Changing a minibinder against SsgA, round by round

The surface that the binder covers on SsgA, a sporulation protein from Embleya, is mostly helical. A stretch of leucine, alanine and methionine is bordered by glutamates, while arginines, a lysine and a tyrosine lie further along. The 77-residue binder meets it with its first and third helices and a loop. All structures and binding effects here are computed predictions, and none is an experimental finding.

Target sequence: MAQQRRRSTAQDVLGDPEFVTNKSIRDYCNGGRLFCRDGSLELAMAAEELYAVLSQIAPVDALLAGRAGRKRAKDTSKHLIIAAEALKYAAGSMAKAYASFQKNYAAELQAAGVKSKPVKPAFKFEA

Starting binder: DENEEVAAAVERLLGVIKSRLKDNEIFGPPDAGERYEEFAREVRAYVAEAAAQGPKVPPRATLREVMRRMREFLPSV

Predicted complex (target, then binder):
């Protein structure tokens, strides 16, 4: 039996969407959001590990010990934090895509009998 | 000293999780904030207990366990 080639995880989550119903749009946006959100946390975790590992390197140049050594570790690991923030923004954008669909197509959703969509619930006081 | 660095790293990672809960207005559970606060309290207690044991608990092991717990927690919100 031939072994099938593995698809990338991004292809499985983000690739080849079939936008056929309001639910397929919702599922795509939420799936992409979760993928980005989880990746963002993993990158932040990796940044902490990289900083810790790099901070323990014995420098060849004595001028790079101590505070300078921690600065080098931070200068390096911060790029994983930047990547984590980019994925946070991407996750938010996936959610906003669905919110925009709900807002711009509210009348069509209502005509089809879809339950009310609370894009932004009205202010209310509760006892 | 190394315990303090771990505690600071844990606080940064908790902030990462918290900042990602903003999208829960649309998709997440309505009690995500309450779930986060309970989780954060438990993690902070674990970090404090591990630090109180001194060198018997390696600080990087504490950070790794916190990361494992965060991975288990995140799908709940």
């Amino acid at each position: 039996m031939a072994q099938q080639r593995r698809r990338s995880t991004a292809q499985d989550v983000l690739g080849d969407p079939e936008f056929v119903t309001n639910k397929s749009i919702r599922d795509y946006c939420n799936g992409g959001r979760l993928f980005c959100r989880d990746g963002s946390l993993e990158l932040a975790m990796a940044a902490e590990e990289l900083y810790a590992v790099l901070s323990q390197i014995a420098p060849v140049d004595a001028l790079l010990a101590g505070r300078a050594g921690r600065k080098r570790a931070k200068d390096t690991s911060k790029h994983l934090i930047i990547a984590a923030e980019a994925l946070k923004y991407a996750a938010g954008s996936m959610a906003k895509a669905y919110a925009s669909f709900q807002k711009n197509y509210a009348a069509e959703l209502q005509a089809a009998g879809v339950k009310s969509k609370p894009v932004k619930p009205a202010f209310k006081f509760e006892a | 000293d190394e315990n303090e660095e771990v505690a600071a790293a844990v606080e940064r990672l908790l902030g990462v999780i918290k900042s990602r809960l903003k999208d829960n207005e649309i998709f997440g559970p309505p009690d995500a904030g309450e779930r986060y606060e309970e989780f954060a309290r438990e993690v902070r207690a674990y970090v404090a207990e591990a630090a109180a044991q001194g060198p018997k608990v390696p600080p990087r092991a504490t950070l790794r366990e916190v990361m494992r717990r965060m991975r288990e927690f995140l799908p709940s919100v």

Every change is made in the binder. Each round is compared with the template, the best design so far, which at first is the starting binder.

Round 1 makes R20I and F27L, and their predicted effect on binding is negative. In helix 1, isoleucine at 20 stays against the target's R37 and K88 but gives up arginine's hydrogen bond to S40. In the loop, leucine at 27 keeps the target's N30, R33, A95 and Y98 but no longer reaches R26 or C29. Either loss could matter, and the template stays as it is.

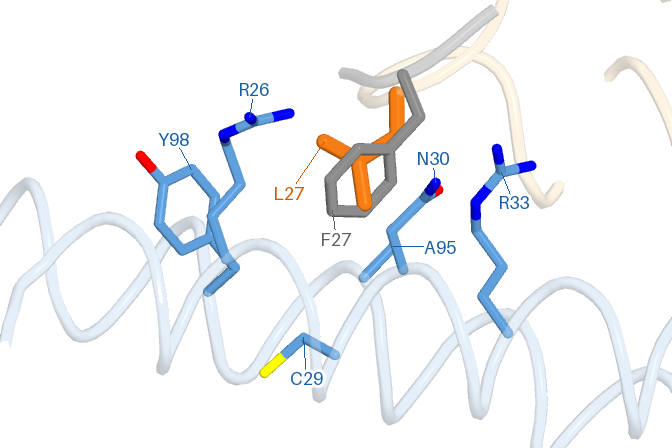
F27L beside target R26, C29, N30, R33, A95 and Y98, with the old side chain in gray, the new one in orange and target residues in blue. Each close-up shows one of several predicted models, with close polar atoms joined by dashes; a bond that most other predictions lack is treated as absent in the text.

Round 2 tries L74M in helix 3. Once it is in the sequence, affinity is expected to be higher. Methionine keeps the backbone hydrogen bond to the target's R37 and rests against R37 and L41, while the contact with D38 disappears. Its flexible chain may settle more easily here, though the contacts alone do not explain the gain. L74M joins the template.

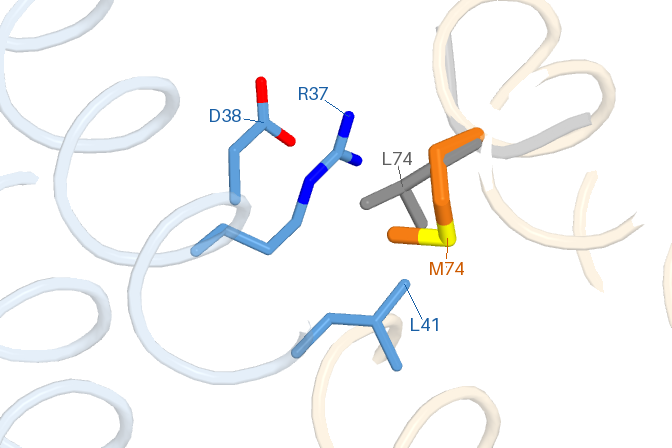
L74M with target R37, D38 and L41.

Round 3 gives the R71F variant, which is predicted to bind worse and is dropped. The binder's R71, in helix 3, forms a salt bridge with the target's E42 and lies against M45. Phenylalanine only grazes both. Arginine probably suits this spot because it offers a charged tip for the glutamate and a hydrocarbon stem for the methionine.

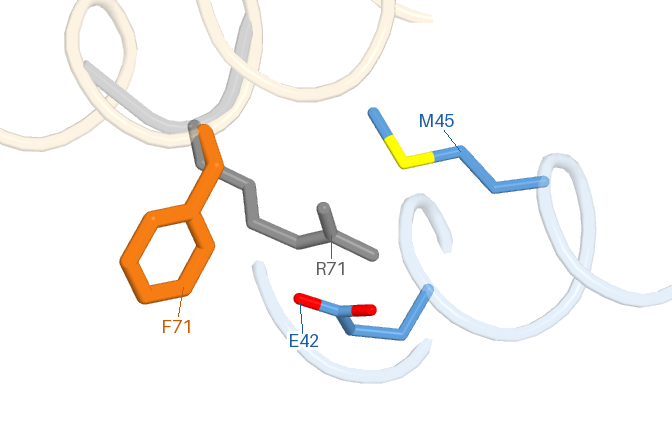
R71F with target E42 and M45.

Round 4 combines I26S and M67W. The modelled effect on binding is strongly negative, and neither is kept. The loop's I26 covers the target's A95 and A99, whereas serine just brushes Y98 and Q102, and the binder's D23 and F27 lose contacts too. In helix 3, tryptophan at 67 keeps the target's M45 and adds E49. A loosened loop or an oversized ring could be responsible.

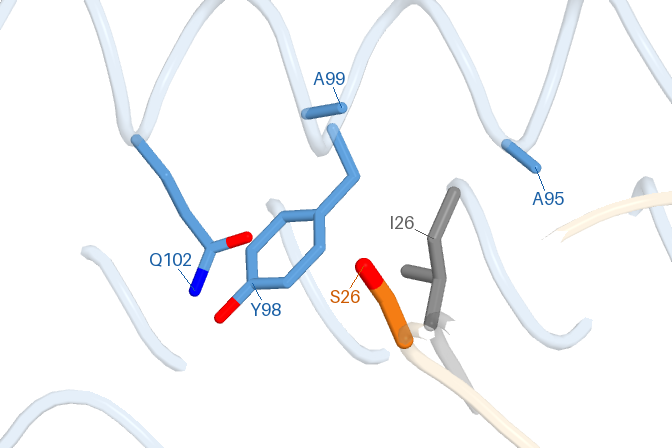
I26S with target A95, Y98, A99 and Q102.

Round 5 brings S19N and F27Y. With both in the sequence, predicted affinity is lower, so they are set aside. Asparagine at 19, in helix 1, turns a faint contact with the target's K88 into a hydrogen bond. Tyrosine at 27 gains hydrogen bonding to the target's R26 backbone and N30 but loses C29. Elsewhere, the binder's V16 leaves the target's L41. New hydrogen bonds need not pay off, since polar groups must shed water to form them.

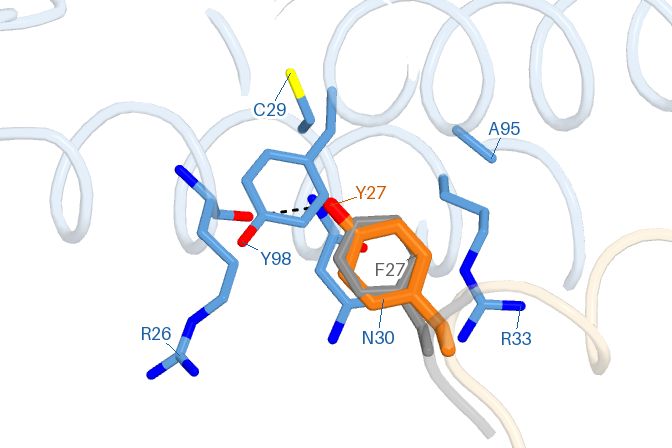
F27Y with target R26, C29, N30, R33, A95 and Y98.

Round 6 tests A9R with F27P, a variant that the model expects to bind worse and that is discarded. Arginine at 9, in helix 1, adds a salt bridge to the target's E48 and reaches A52. Proline at 27 makes no lasting contact, vacating the site by the target's N30, R33, A95 and Y98, although the binder's E25 and I26 pick up contacts nearby. Losing the ring plausibly outweighs these gains, but the pair cannot be separated.

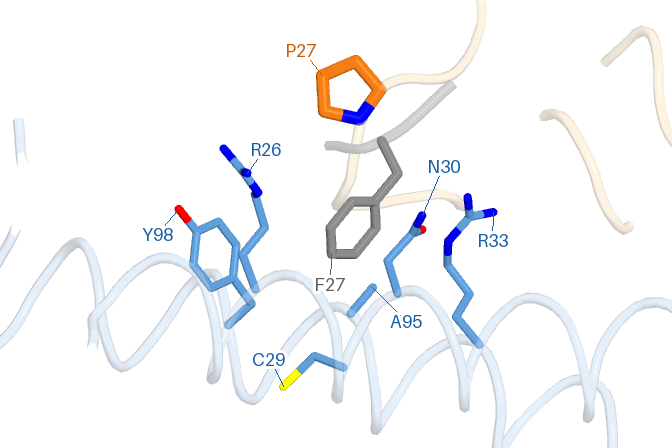
F27P with target R26, C29, N30, R33, A95 and Y98.

Round 7 pairs R12Y with R71L. Their computed effect on binding is negative, and the template is unchanged. Tyrosine at 12, in helix 1, gives up the salt bridge to the target's E48 and only skims the surface. Leucine at 71 touches the target's E42 and M45 but cannot pair with the glutamate's charge. Together with round 3, this suggests that the acidic border favors positive partners.

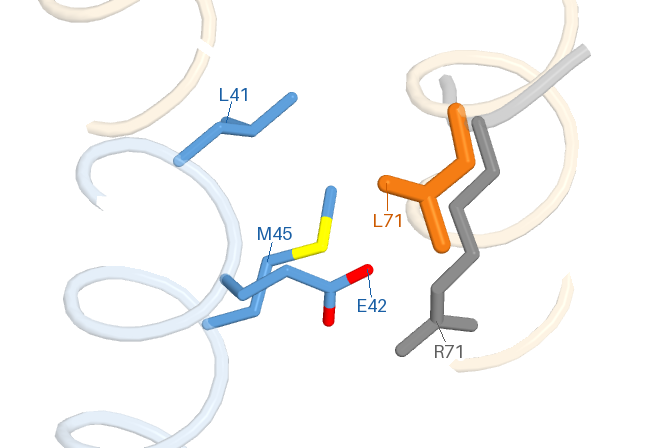
R71L with target L41, E42 and M45.

Round 8 makes R20F alone. With it in place, affinity is predicted to be about the same, and it is not adopted. In the current template, the binder's R20 hydrogen-bonds to the target's S40 and A84 backbone and forms a salt bridge with E85, but also sits near the like charge of K88. Phenylalanine simply lies against R37, S40 and K88. Nonpolar contact and relief from repulsion seem to offset the lost polar bonds.

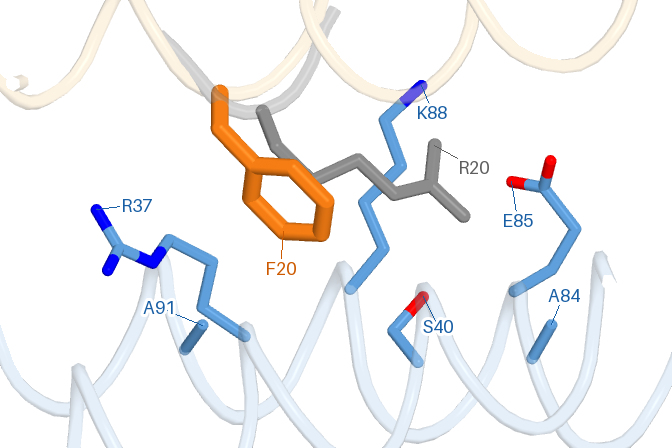
R20F with target R37, S40, A84, E85, K88 and A91.

Round 9 gives the variant with I26E and R60W, a keeper that is predicted to bind better. Glutamate at binder position 26 leaves the target's A95 and A99, forms a salt bridge with the target's R26 and touches Y98. In helix 3, tryptophan at 60 trades a salt bridge with the target's E49 for contact with A52, whose small side chain leaves room for a broad ring. Either new partnership could explain the gain, and both changes enter the template.

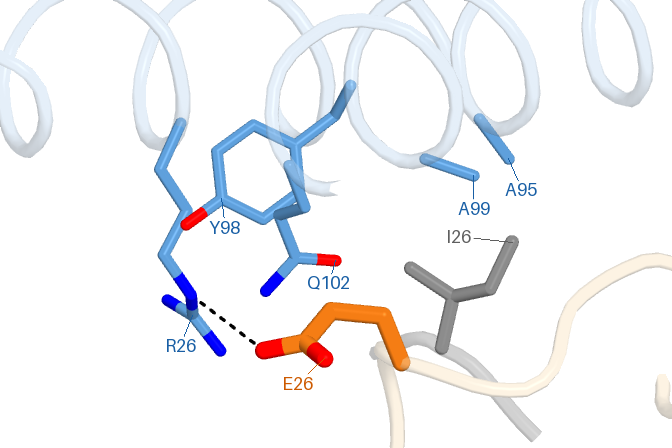
I26E with target R26, A95, Y98, A99 and Q102.

Round 10 tries M67Q, and its predicted effect on binding is negative. The binder's M67 rests against the target's M45 and E49, while glutamine keeps only M45. The two side chains are similar in length, so the likely cost is a polar amide next to the target's nonpolar methionine. M67 stays.

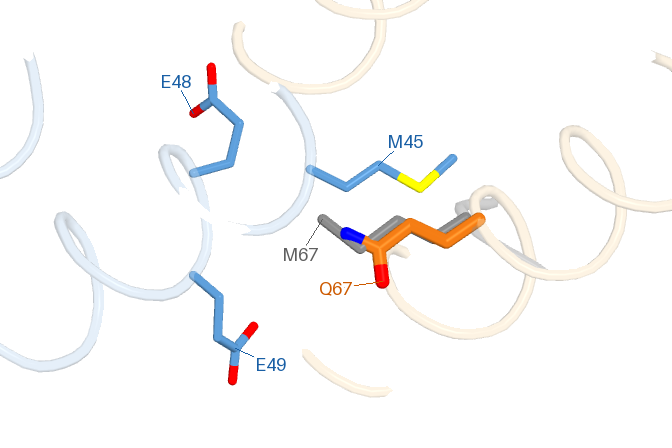
M67Q with target M45, E48 and E49.

Round 11 introduces R20L and N24S. Once they are in the sequence, modelled affinity is higher. Leucine at 20 gives up arginine's polar bonds, removes the positive charge beside the target's K88, and nestles against R37, S40 and K88. In the loop, serine at 24 touches the target's R33, where asparagine touched A95. The binder's S19 also gains a hydrogen bond to K88, and its D23 meets the target's G92. The region may fit better as a whole, though neither change can claim the credit alone. Both are carried forward.

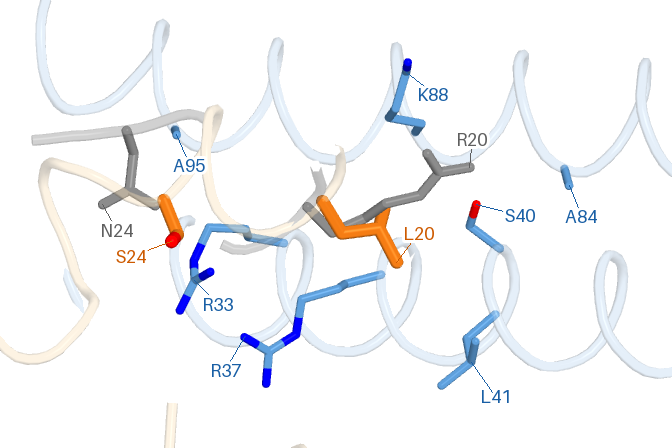
R20L and N24S with target R33, R37, S40, L41, A84, K88 and A95.

Round 12 gives the K56A variant, with no real gain or loss in predicted binding. Position 56 lies in a binder loop, and neither lysine nor alanine holds a contact with the target. A backbone hydrogen bond appears between the binder's E26 and the target's K117, to no evident benefit. The template keeps K56.

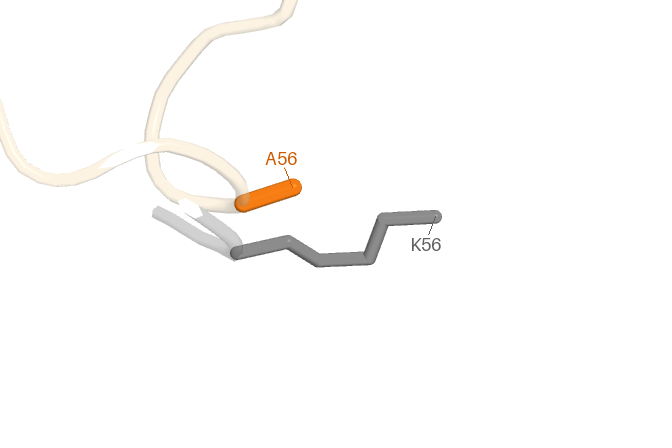
K56A, with no target residue close enough to be drawn.

Round 13 makes K56A again, now with E11D. The computed effect on binding is neutral, and neither is retained. Position 11 is in helix 1, but neither glutamate nor the shorter aspartate engages the target, and 56 still makes no contact. Both positions appear to lie outside the interface.

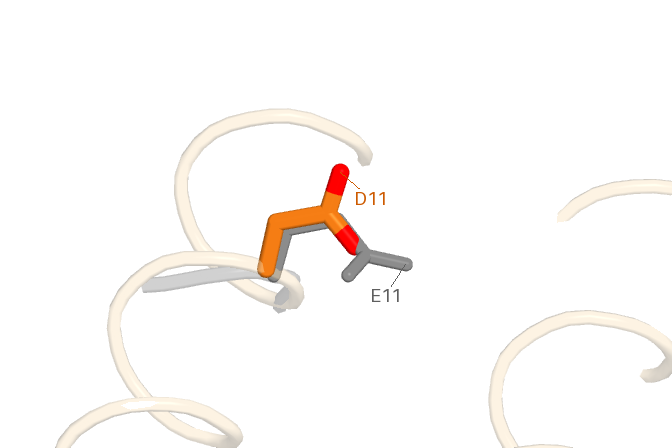
E11D, with no target residue near enough to show.

Round 14 tries L13Y. With this change, affinity is expected to be far lower. The binder's L13, in helix 1, sits against the target's A44, M45 and E48. Tyrosine loses A44, and although the binder's V16 and L20 gain the target's L41, its A9, M67 and M70 all lose contacts. The larger ring probably does not fit and disturbs the seating of both helices. L13 remains.

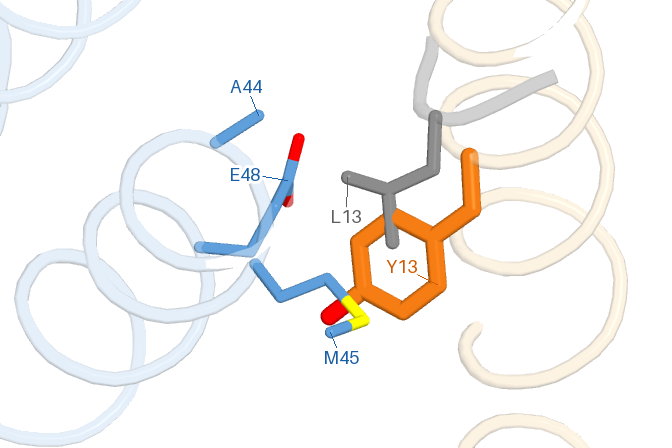
L13Y with target A44, M45 and E48.

Round 15 combines E2Q and M70V in a variant that is dropped, as it is predicted to bind worse. Position 2 only brushes the target's Q56 with either side chain. Valine at 70, in helix 3, keeps the target's M45 and adds L41, but the binder's I17 loses L41. A short, branched residue may fill this space less well than methionine, though that change is not tested alone.

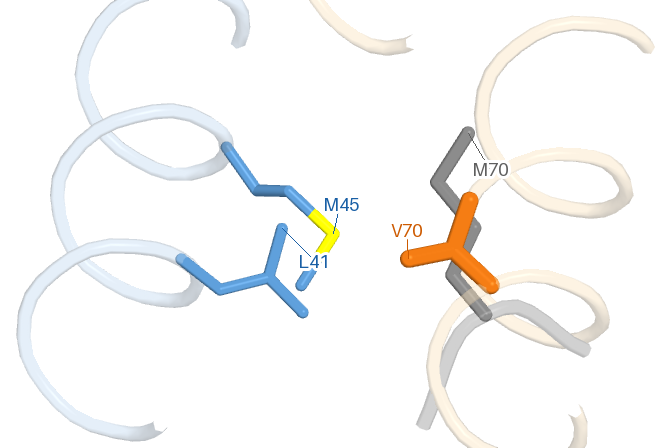
M70V with target L41 and M45.

Round 16 makes S19F and L20K. The predicted effect on binding is strongly negative, and both are rejected. Phenylalanine at 19 cannot make serine's hydrogen bond to the target's K88, and lysine at 20 loses leucine's hold on R37, S40 and K88. Neither keeps a stable contact. Lysine may be repelled by its positive neighbors without forming the compensating bonds that arginine makes, but the change at 19 could contribute as well.

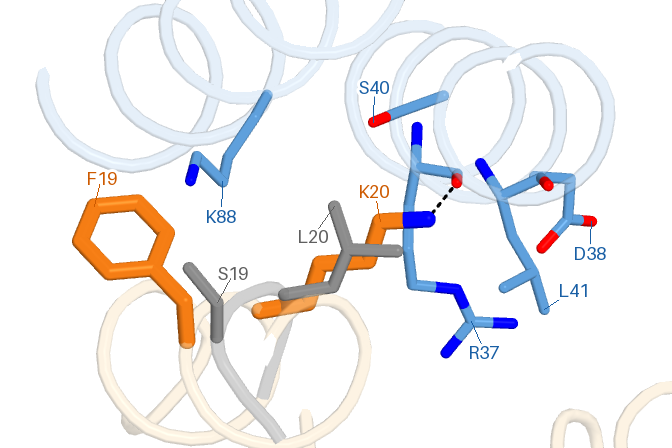
L20K and S19F with target R37, D38, S40, L41 and K88.

Round 17 brings E2D and L20F. With these in the sequence, computed affinity is lower, and the template stands. Aspartate at 2 loses a marginal contact with the target's Q56. Phenylalanine at 20 keeps leucine's partners and adds the target's A91, but the binder's V16 shifts from A44 to L41, its S19 loses the bond to K88 and its D23 leaves G92. The ring may displace its neighbors, although a part for E2D cannot be excluded.

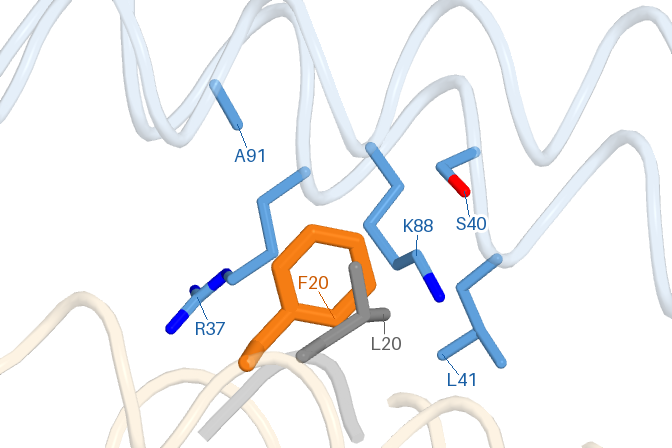
L20F with target R37, S40, L41, K88 and A91.

The best design overall is the template from round 11, carrying R20L, N24S, I26E, R60W and L74M. It is predicted to bind far better than the starting binder, and its interface is modelled with confidence.

Final binder: DENEEVAAAVERLLGVIKSLLKDSEEFGPPDAGERYEEFAREVRAYVAEAAAQGPKVPPWATLREVMRRMREFMPSV

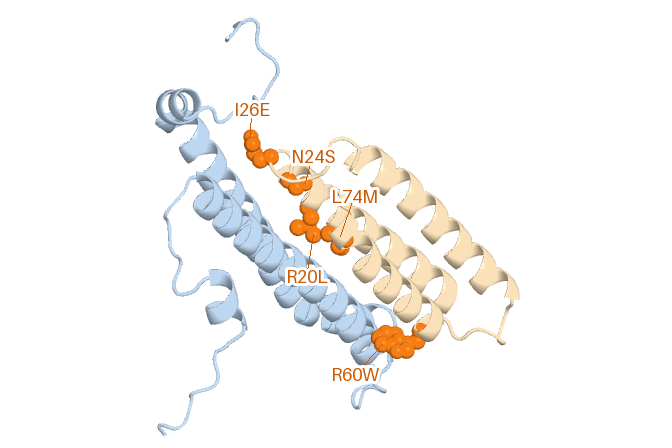
The final complex, with the target in pale blue, the binder in pale orange and the side chains that differ from the start as orange spheres.

Against this target, the predictions favor nonpolar side chains of moderate size over its L41, A44 and M45. The binder supplies these with L13, V16 and I17 from helix 1 and M67, M70 and M74 from helix 3. At the acidic border, they favor keeping arginine at binder position 71 for the target's E42, and probably at 12 for E48.

Beside the target's R37 and K88, the favored design has leucine at 20 and small, polar serine at 19. Its loop keeps F27 against the target's R26, N30, R33, A95 and Y98, and every variant replacing that ring fares worse, though each carries a second change. S24 is favored only as a pair with L20, and W60, over the target's A52, only as a pair with E26, whose salt bridge does not persist in the final model.

The predictions argue most directly against tyrosine at binder position 13, glutamine at 67 and loss of the positive charge at 71. They also warn against combining S19F with L20K or I26S with M67W, and offer little reason to change positions away from the interface, such as 11 and 56.